# Nanobody mutations against a PPOX class F420-dependent oxidoreductase

The target is a TIGR03668 family PPOX class F420-dependent oxidoreductase from the Terrabacteria group.

Target sequence: MPTLAPEEARRRFASATVAYLATLRADGTAALVPIVFEVIGDRVVSLIDPKPKRTPELARLRHIARDPRVALLVDHYEDDWELLWWARAEGVARVVGEGPEREEAMRRLRSKYPQYEALDDPFGDAIVVQVARWSGWSAS

Starting nanobody, numbered sequentially rather than by an antibody scheme: QVQLVETGGGLVQPGGSLRLSCTASGFTGKIYVMTWYRQAPGKQRELVAVIYVANNDTNYTDSVRGRFTISRDNTKNMVYLQMNSLKPEDTAVYYCNVNAKDSWGQGTQVTVSS

The two are predicted to dock like this:
């Protein structure tokens, strides 16, 4: 059975460039959005637009503020199905304002995504997911 | 606004046990999740255990799975951490948390030393 060990799942999760973040709406239904992210130890970090409006970013902030349970998925698809895999992180999210934790997230995200150099300063808050469980699967 | 009080820490020998308690007060609204974190000197705070209120599902970081048990008192806003088979690497200040809010108590020191 090609279930990934937690350490391998984390390693593969960290190698991806896009993850899909699931949050919970007030009625218990799931909301999904793609994010760019970085893995720092057992945390998954991302940044929010400093000028949020009536957008999916505002919705996920409200979801997390009410119910911090989240999951994230990354995957690898290609035409050779023997090479497919996915990795998942499950944990609790918090929204982090100015301070050392947000500064660390900013540094790591700028290193991973050069596109951040073109964005306005200052950045908004960070979303920090404290991961309780790494899991995954691979075809081989 | 939320006040968290952790108790039950102390000095124990390797292989020993401790039971931590946390009382949450001043919280308004629904509680969805209660957690234990720990922070060793010079390290970042790390998750230890989580309990989901709706169904009492639990999860643990790998280094404590099988040794630690998180539980809660359904009639009170209290969460517990039973720590068995303690190792020196479990030495840290332990903190509880509610709904992953940025609100922390003083924590309780656990020291595992021969």

All structures and binding outcomes here are predictions, not measurements.

## Round 1

The starting nanobody, the first template, receives Y52L in CDR2 and N99Y and A100Y in CDR3. Its Y52 rests against target R69, A100 meets target P68, and N99 grazes target R66 and P68. The combination is predicted to impair binding severely. No reliable complex emerges, so contacts cannot show which mutation is responsible.

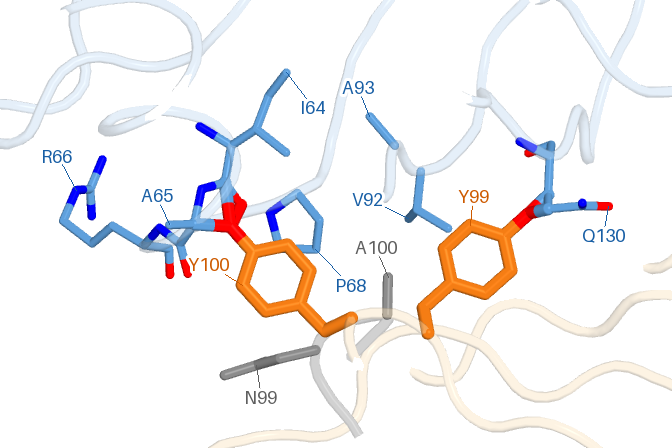
A100Y and N99Y near target R66, P68 and V92, with old side chains gray, new ones orange and target residues blue. Only one of the repeated predictions is pictured each time, with dashes for its possible hydrogen bonds; the description keeps to bonds found in a majority of the models.

## Round 2

A100Y, beside target P68, is now paired with N59F in CDR2, where the asparagine lightly brushes target A132 and R133. This variant ranks far worse than the template and cannot be placed with confidence. Both rounds share A100Y, suggesting that a large ring fits poorly there, although neither isolates it.

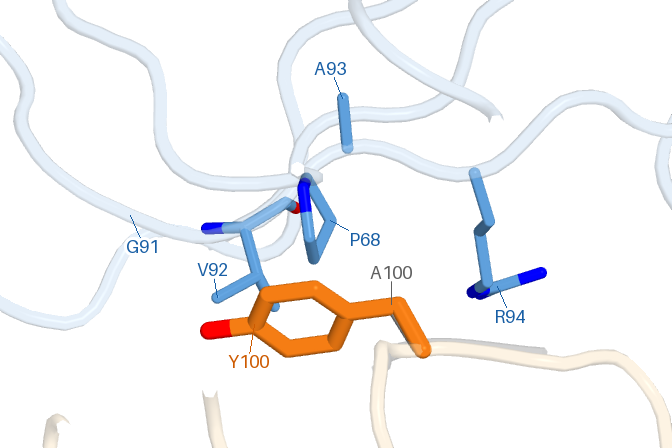
A100Y, laid onto the template's pose, near target P68, V92 and R94.

## Round 3

Y52N and N59P replace the tyrosine lying against target R69 and the asparagine at the edge of target A132 and R133. Together they are predicted to improve binding greatly, and the variant becomes the template.

Binder N52 hydrogen-bonds to R69, while binder P59 packs against A132 and R133. A short amide plausibly suits the arginine's polar tip, and proline offers a compact, rigid packing surface. Their separate contributions are unknown.

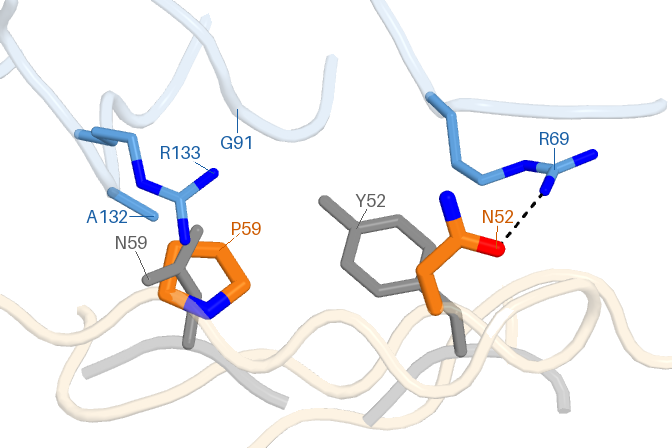
N59P and Y52N with target R69, A132 and R133.

## Round 4

Y32L replaces a CDR1 ring that lies across target R66, D67 and R69, and P59N reverts the proline against target A132 and R133. The pair is computed to be highly unfavorable, with no dependable binding orientation. Disturbing two packing sites at once may be the cause.

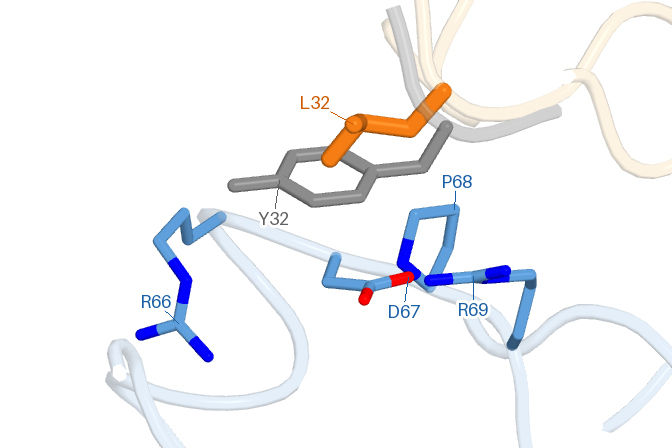
Y32L, superimposed on the template's pose, near target R66, D67 and R69.

## Round 5

The mutations are V33E and A100T. In the template, V33 of CDR1 touches target P68 and R69, and A100 also touches P68. Binding is predicted to be strongly impaired, and the nanobody's placement becomes uncertain. Both mutations add polarity beside a nonpolar proline ring, which may be costly.

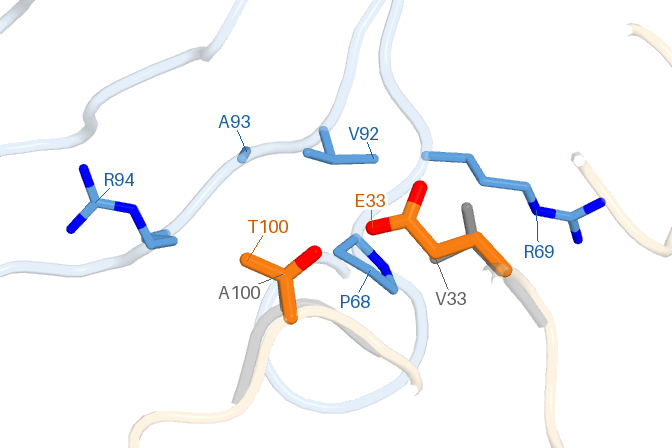
A100T and V33E, laid onto the template's pose, around target P68, R69 and V92.

## Round 6

A54E alone changes a CDR2 alanine that only skims target R69. It is predicted to be very harmful. A glutamate might be expected to pair with the arginine, but no trustworthy complex results, and the contacts leave the loss unexplained.

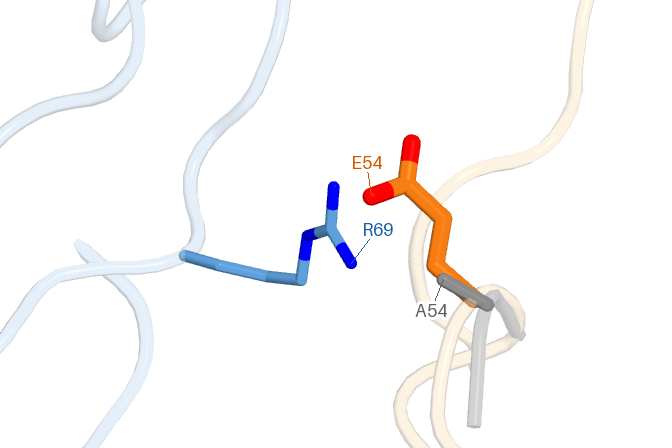
A54E, superimposed on the template's pose, beside target R69.

## Round 7

A100E puts a longer, acidic side chain in place of the alanine against target P68. The variant ranks better and is carried forward as the template.

Binder E100 keeps the P68 contact, reaches target V92 and forms a salt bridge with target R94, while binder N99 stops packing against P68. Glutamate probably suits this site because its flexible carbon chain can lie along the nonpolar residues while its charge reaches the arginine.

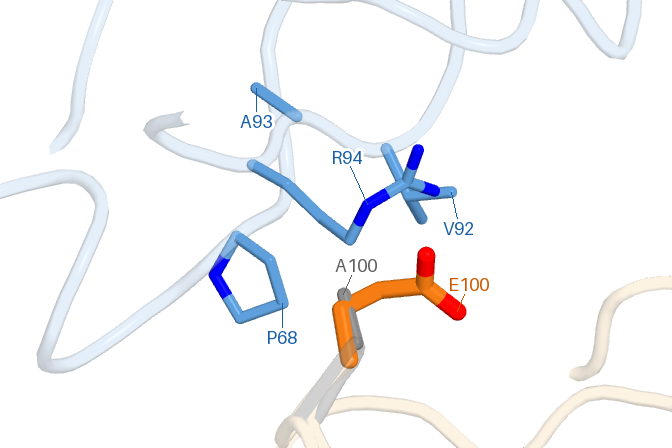
A100E with target P68, V92 and R94.

## Round 8

Y32F removes the hydroxyl from the binder ring that covers target R66, D67 and R69. The mutation is predicted to be harmless but brings no clear gain, so the template keeps its tyrosine. Phenylalanine touches the same residues, suggesting that the ring matters more than the hydroxyl.

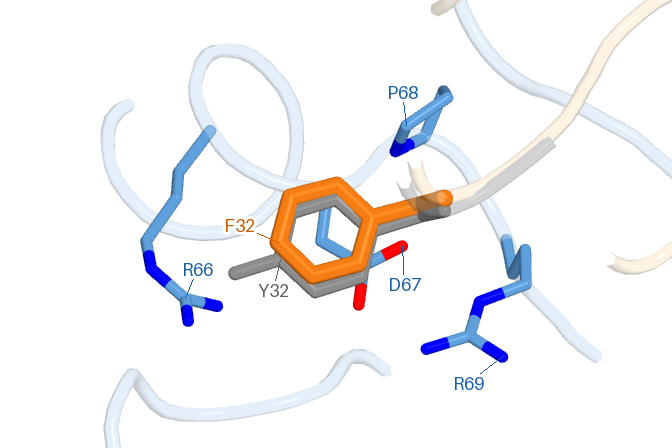
Y32F with target R66, D67 and R69.

## Round 9

Y32F and A54E are combined with V50L in CDR2. The template's Y32 lies on target R66, D67 and R69, its A54 is just within reach of R69, and its V50 grazes target V92 and A132. This set is computed to be favorable and gives the new template.

Binder F32 retains the ring contacts, L50 packs against target V92 and A132, and E54 forms a salt bridge with target R69. Framework residue Q44 also gains a hydrogen bond to target E104. Leucine may fill space that valine leaves open, but no single mutation can take the credit. The contrast with round 6 suggests that the effect of A54E depends on the surrounding sequence.

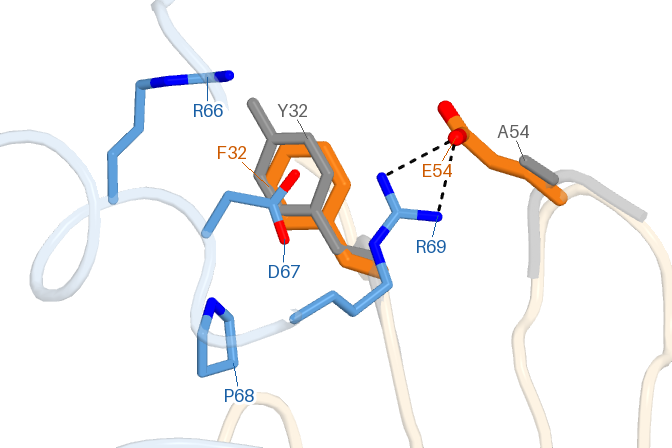
Y32F and A54E with target R66, D67 and R69.

## Round 10

E54S exchanges the glutamate paired with target R69 for a small, neutral residue. The variant ranks about the same, and the template is retained. Serine hydrogen-bonds to R69, so a polar contact appears to serve about as well as a charge here.

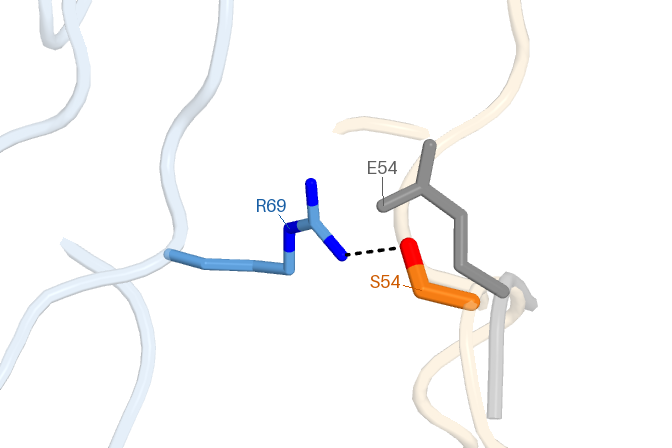
E54S beside target R69.

## Round 11

F32N replaces the ring on target R66, D67 and R69, and E100G removes a side chain that in this template packs along target P68, V92 and R94. The prediction is that binding is greatly impaired.

Binder N32 hydrogen-bonds to the R66 backbone and still touches D67, but G100 makes only glancing contacts and L50 loses target A132. Reduced packing is the likely cost, and glycine may also loosen CDR3.

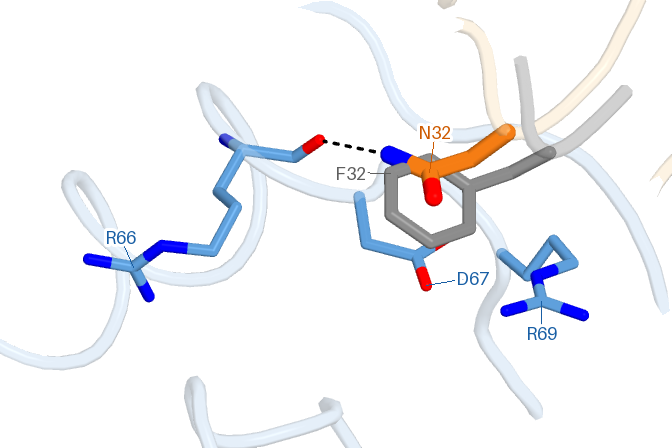
F32N with target R66, D67 and R69.

## Round 12

V33E is made on its own, at a valine that now contacts target P68, R69 and V92. It ranks far worse, and no credible docking is found. The mutation is therefore enough to cause a large loss in this template. Despite the nearby arginine, a likely reason is the cost of burying a carboxylate against proline and valine.

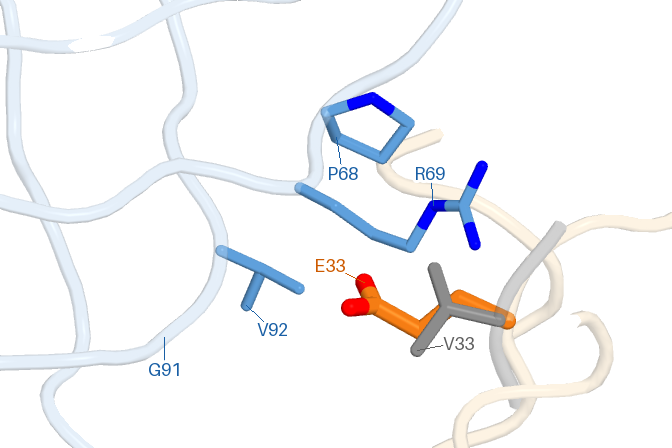
V33E, laid onto the template's pose, near target P68, R69 and V92.

## Round 13

F32Y and E100A restore starting residues, and D57S alters CDR2. In the template, F32 covers target R66, D67 and R69, E100 runs along target P68, V92 and R94, and D57 forms a salt bridge with target R133. These mutations are computed to be strongly unfavorable.

Binder Y32 hydrogen-bonds to R66, S57 has no consistent partner, and A100 keeps P68 and V92 but loses R94. Since tyrosine and phenylalanine rank alike in round 8, removing the two acids from their arginines is the more probable cause.

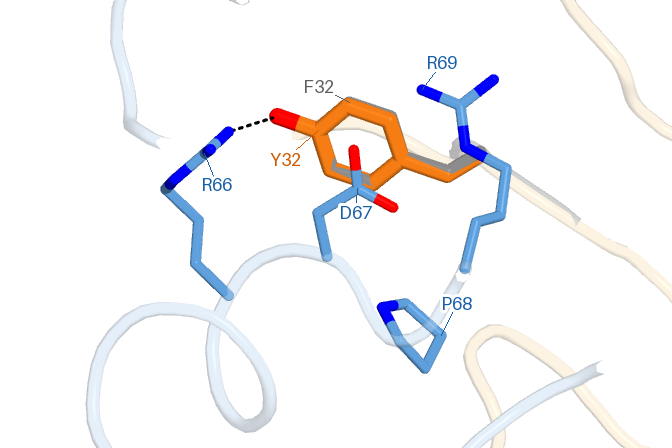
F32Y with target R66, D67 and R69.

## Round 14

V33F, L50K and K101L are introduced together. Binder V33 touches target P68, R69 and V92, L50 touches target V92 and A132, and K101 of CDR3 hydrogen-bonds to the backbone of target A65. The set is predicted to be very harmful.

The nanobody adopts a different pose, with F33 against target V92, Q130 and A132, K50 only brushing target Q130, and L101 on target P68. Added bulk, a charge at a nonpolar site and the lost hydrogen bond could each contribute.

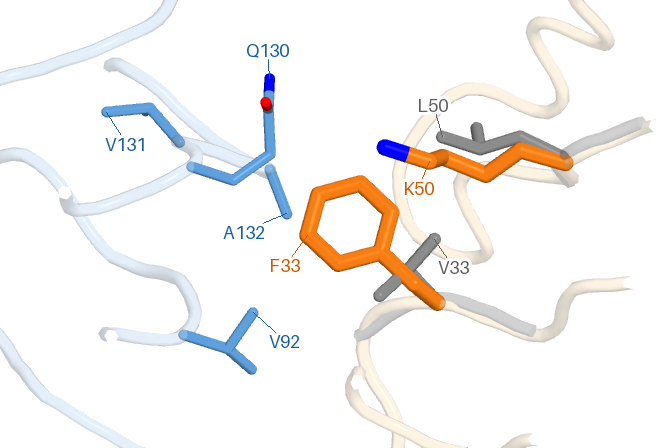
V33F and L50K near target V92, Q130 and A132, with the template laid onto the new pose.

## Round 15

F32N, E54D and P59A change, respectively, the ring on target R66, D67 and R69, the acid paired with R69, and the proline against target A132 and R133. The variant ranks worse and is not kept.

Binder N32 hydrogen-bonds to R69 and the R66 backbone, and D54 preserves the salt bridge, but A59 loses R133 and L50 loses target V92. Binder T58 gains a backbone hydrogen bond with R133, N99 regains target P68, and binder K30 brings its positive charge close to R69. The lost packing and this repulsion may outweigh the new contacts.

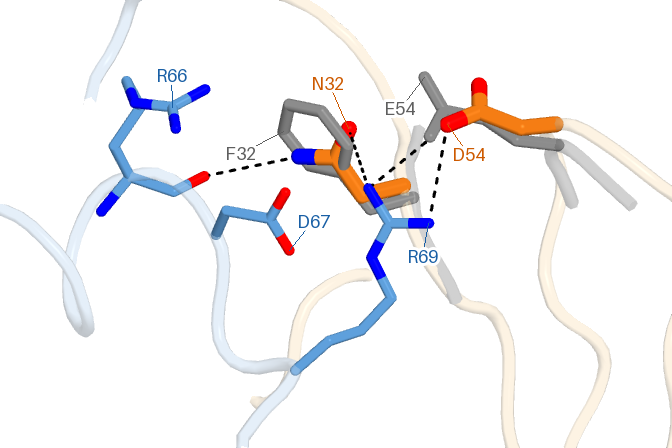
F32N and E54D with target R66, D67 and R69.

## Final design

The best design is the template from round 9, carrying Y32F, V50L, Y52N, A54E, N59P and A100E. It ranks far better than the starting nanobody, and its interface is predicted with confidence.

Final sequence: QVQLVETGGGLVQPGGSLRLSCTASGFTGKIFVMTWYRQAPGKQRELVALINVENNDTPYTDSVRGRFTISRDNTKNMVYLQMNSLKPEDTAVYYCNVNEKDSWGQGTQVTVSS

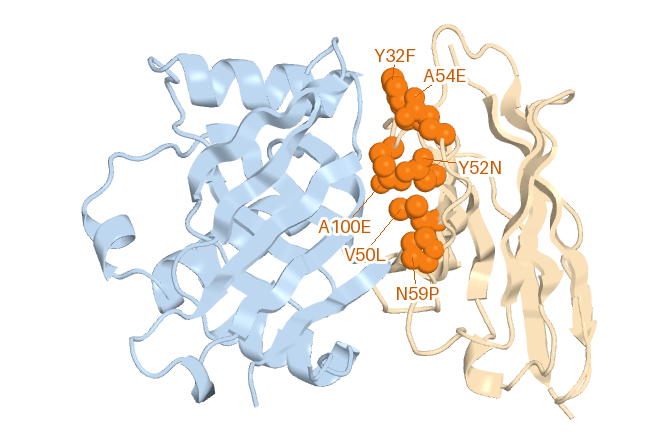
The final complex, with the target pale blue, the binder pale orange and side chains that differ from the start shown as orange spheres.

## What the target wants from a binder

The predictions favor nonpolar packing on target P68, V92 and A132, supplied by binder V33, L50 and P59. At binder position 32 they accept phenylalanine or tyrosine across target R66, D67 and R69.

Around this patch, they favor acidic or polar partners for the target's arginines: binder E100 for R94, D57 for R133, and N52 with either glutamate or serine at 54 for R69. Only A100E shows a gain in isolation. Binder K101 and framework residues Y37, Q44 and L47 complete the modelled interface, though those framework positions are never varied.

The clearest mutation to avoid is V33E, and A54E is tolerated only in a suitable background. On evidence from combined mutations, the predictions also disfavor losing the ring at 32, the proline at 59 or the acids at 57 and 100, placing tyrosine at 100, and combining a bulky residue at 33 with lysine at 50 and leucine at 101.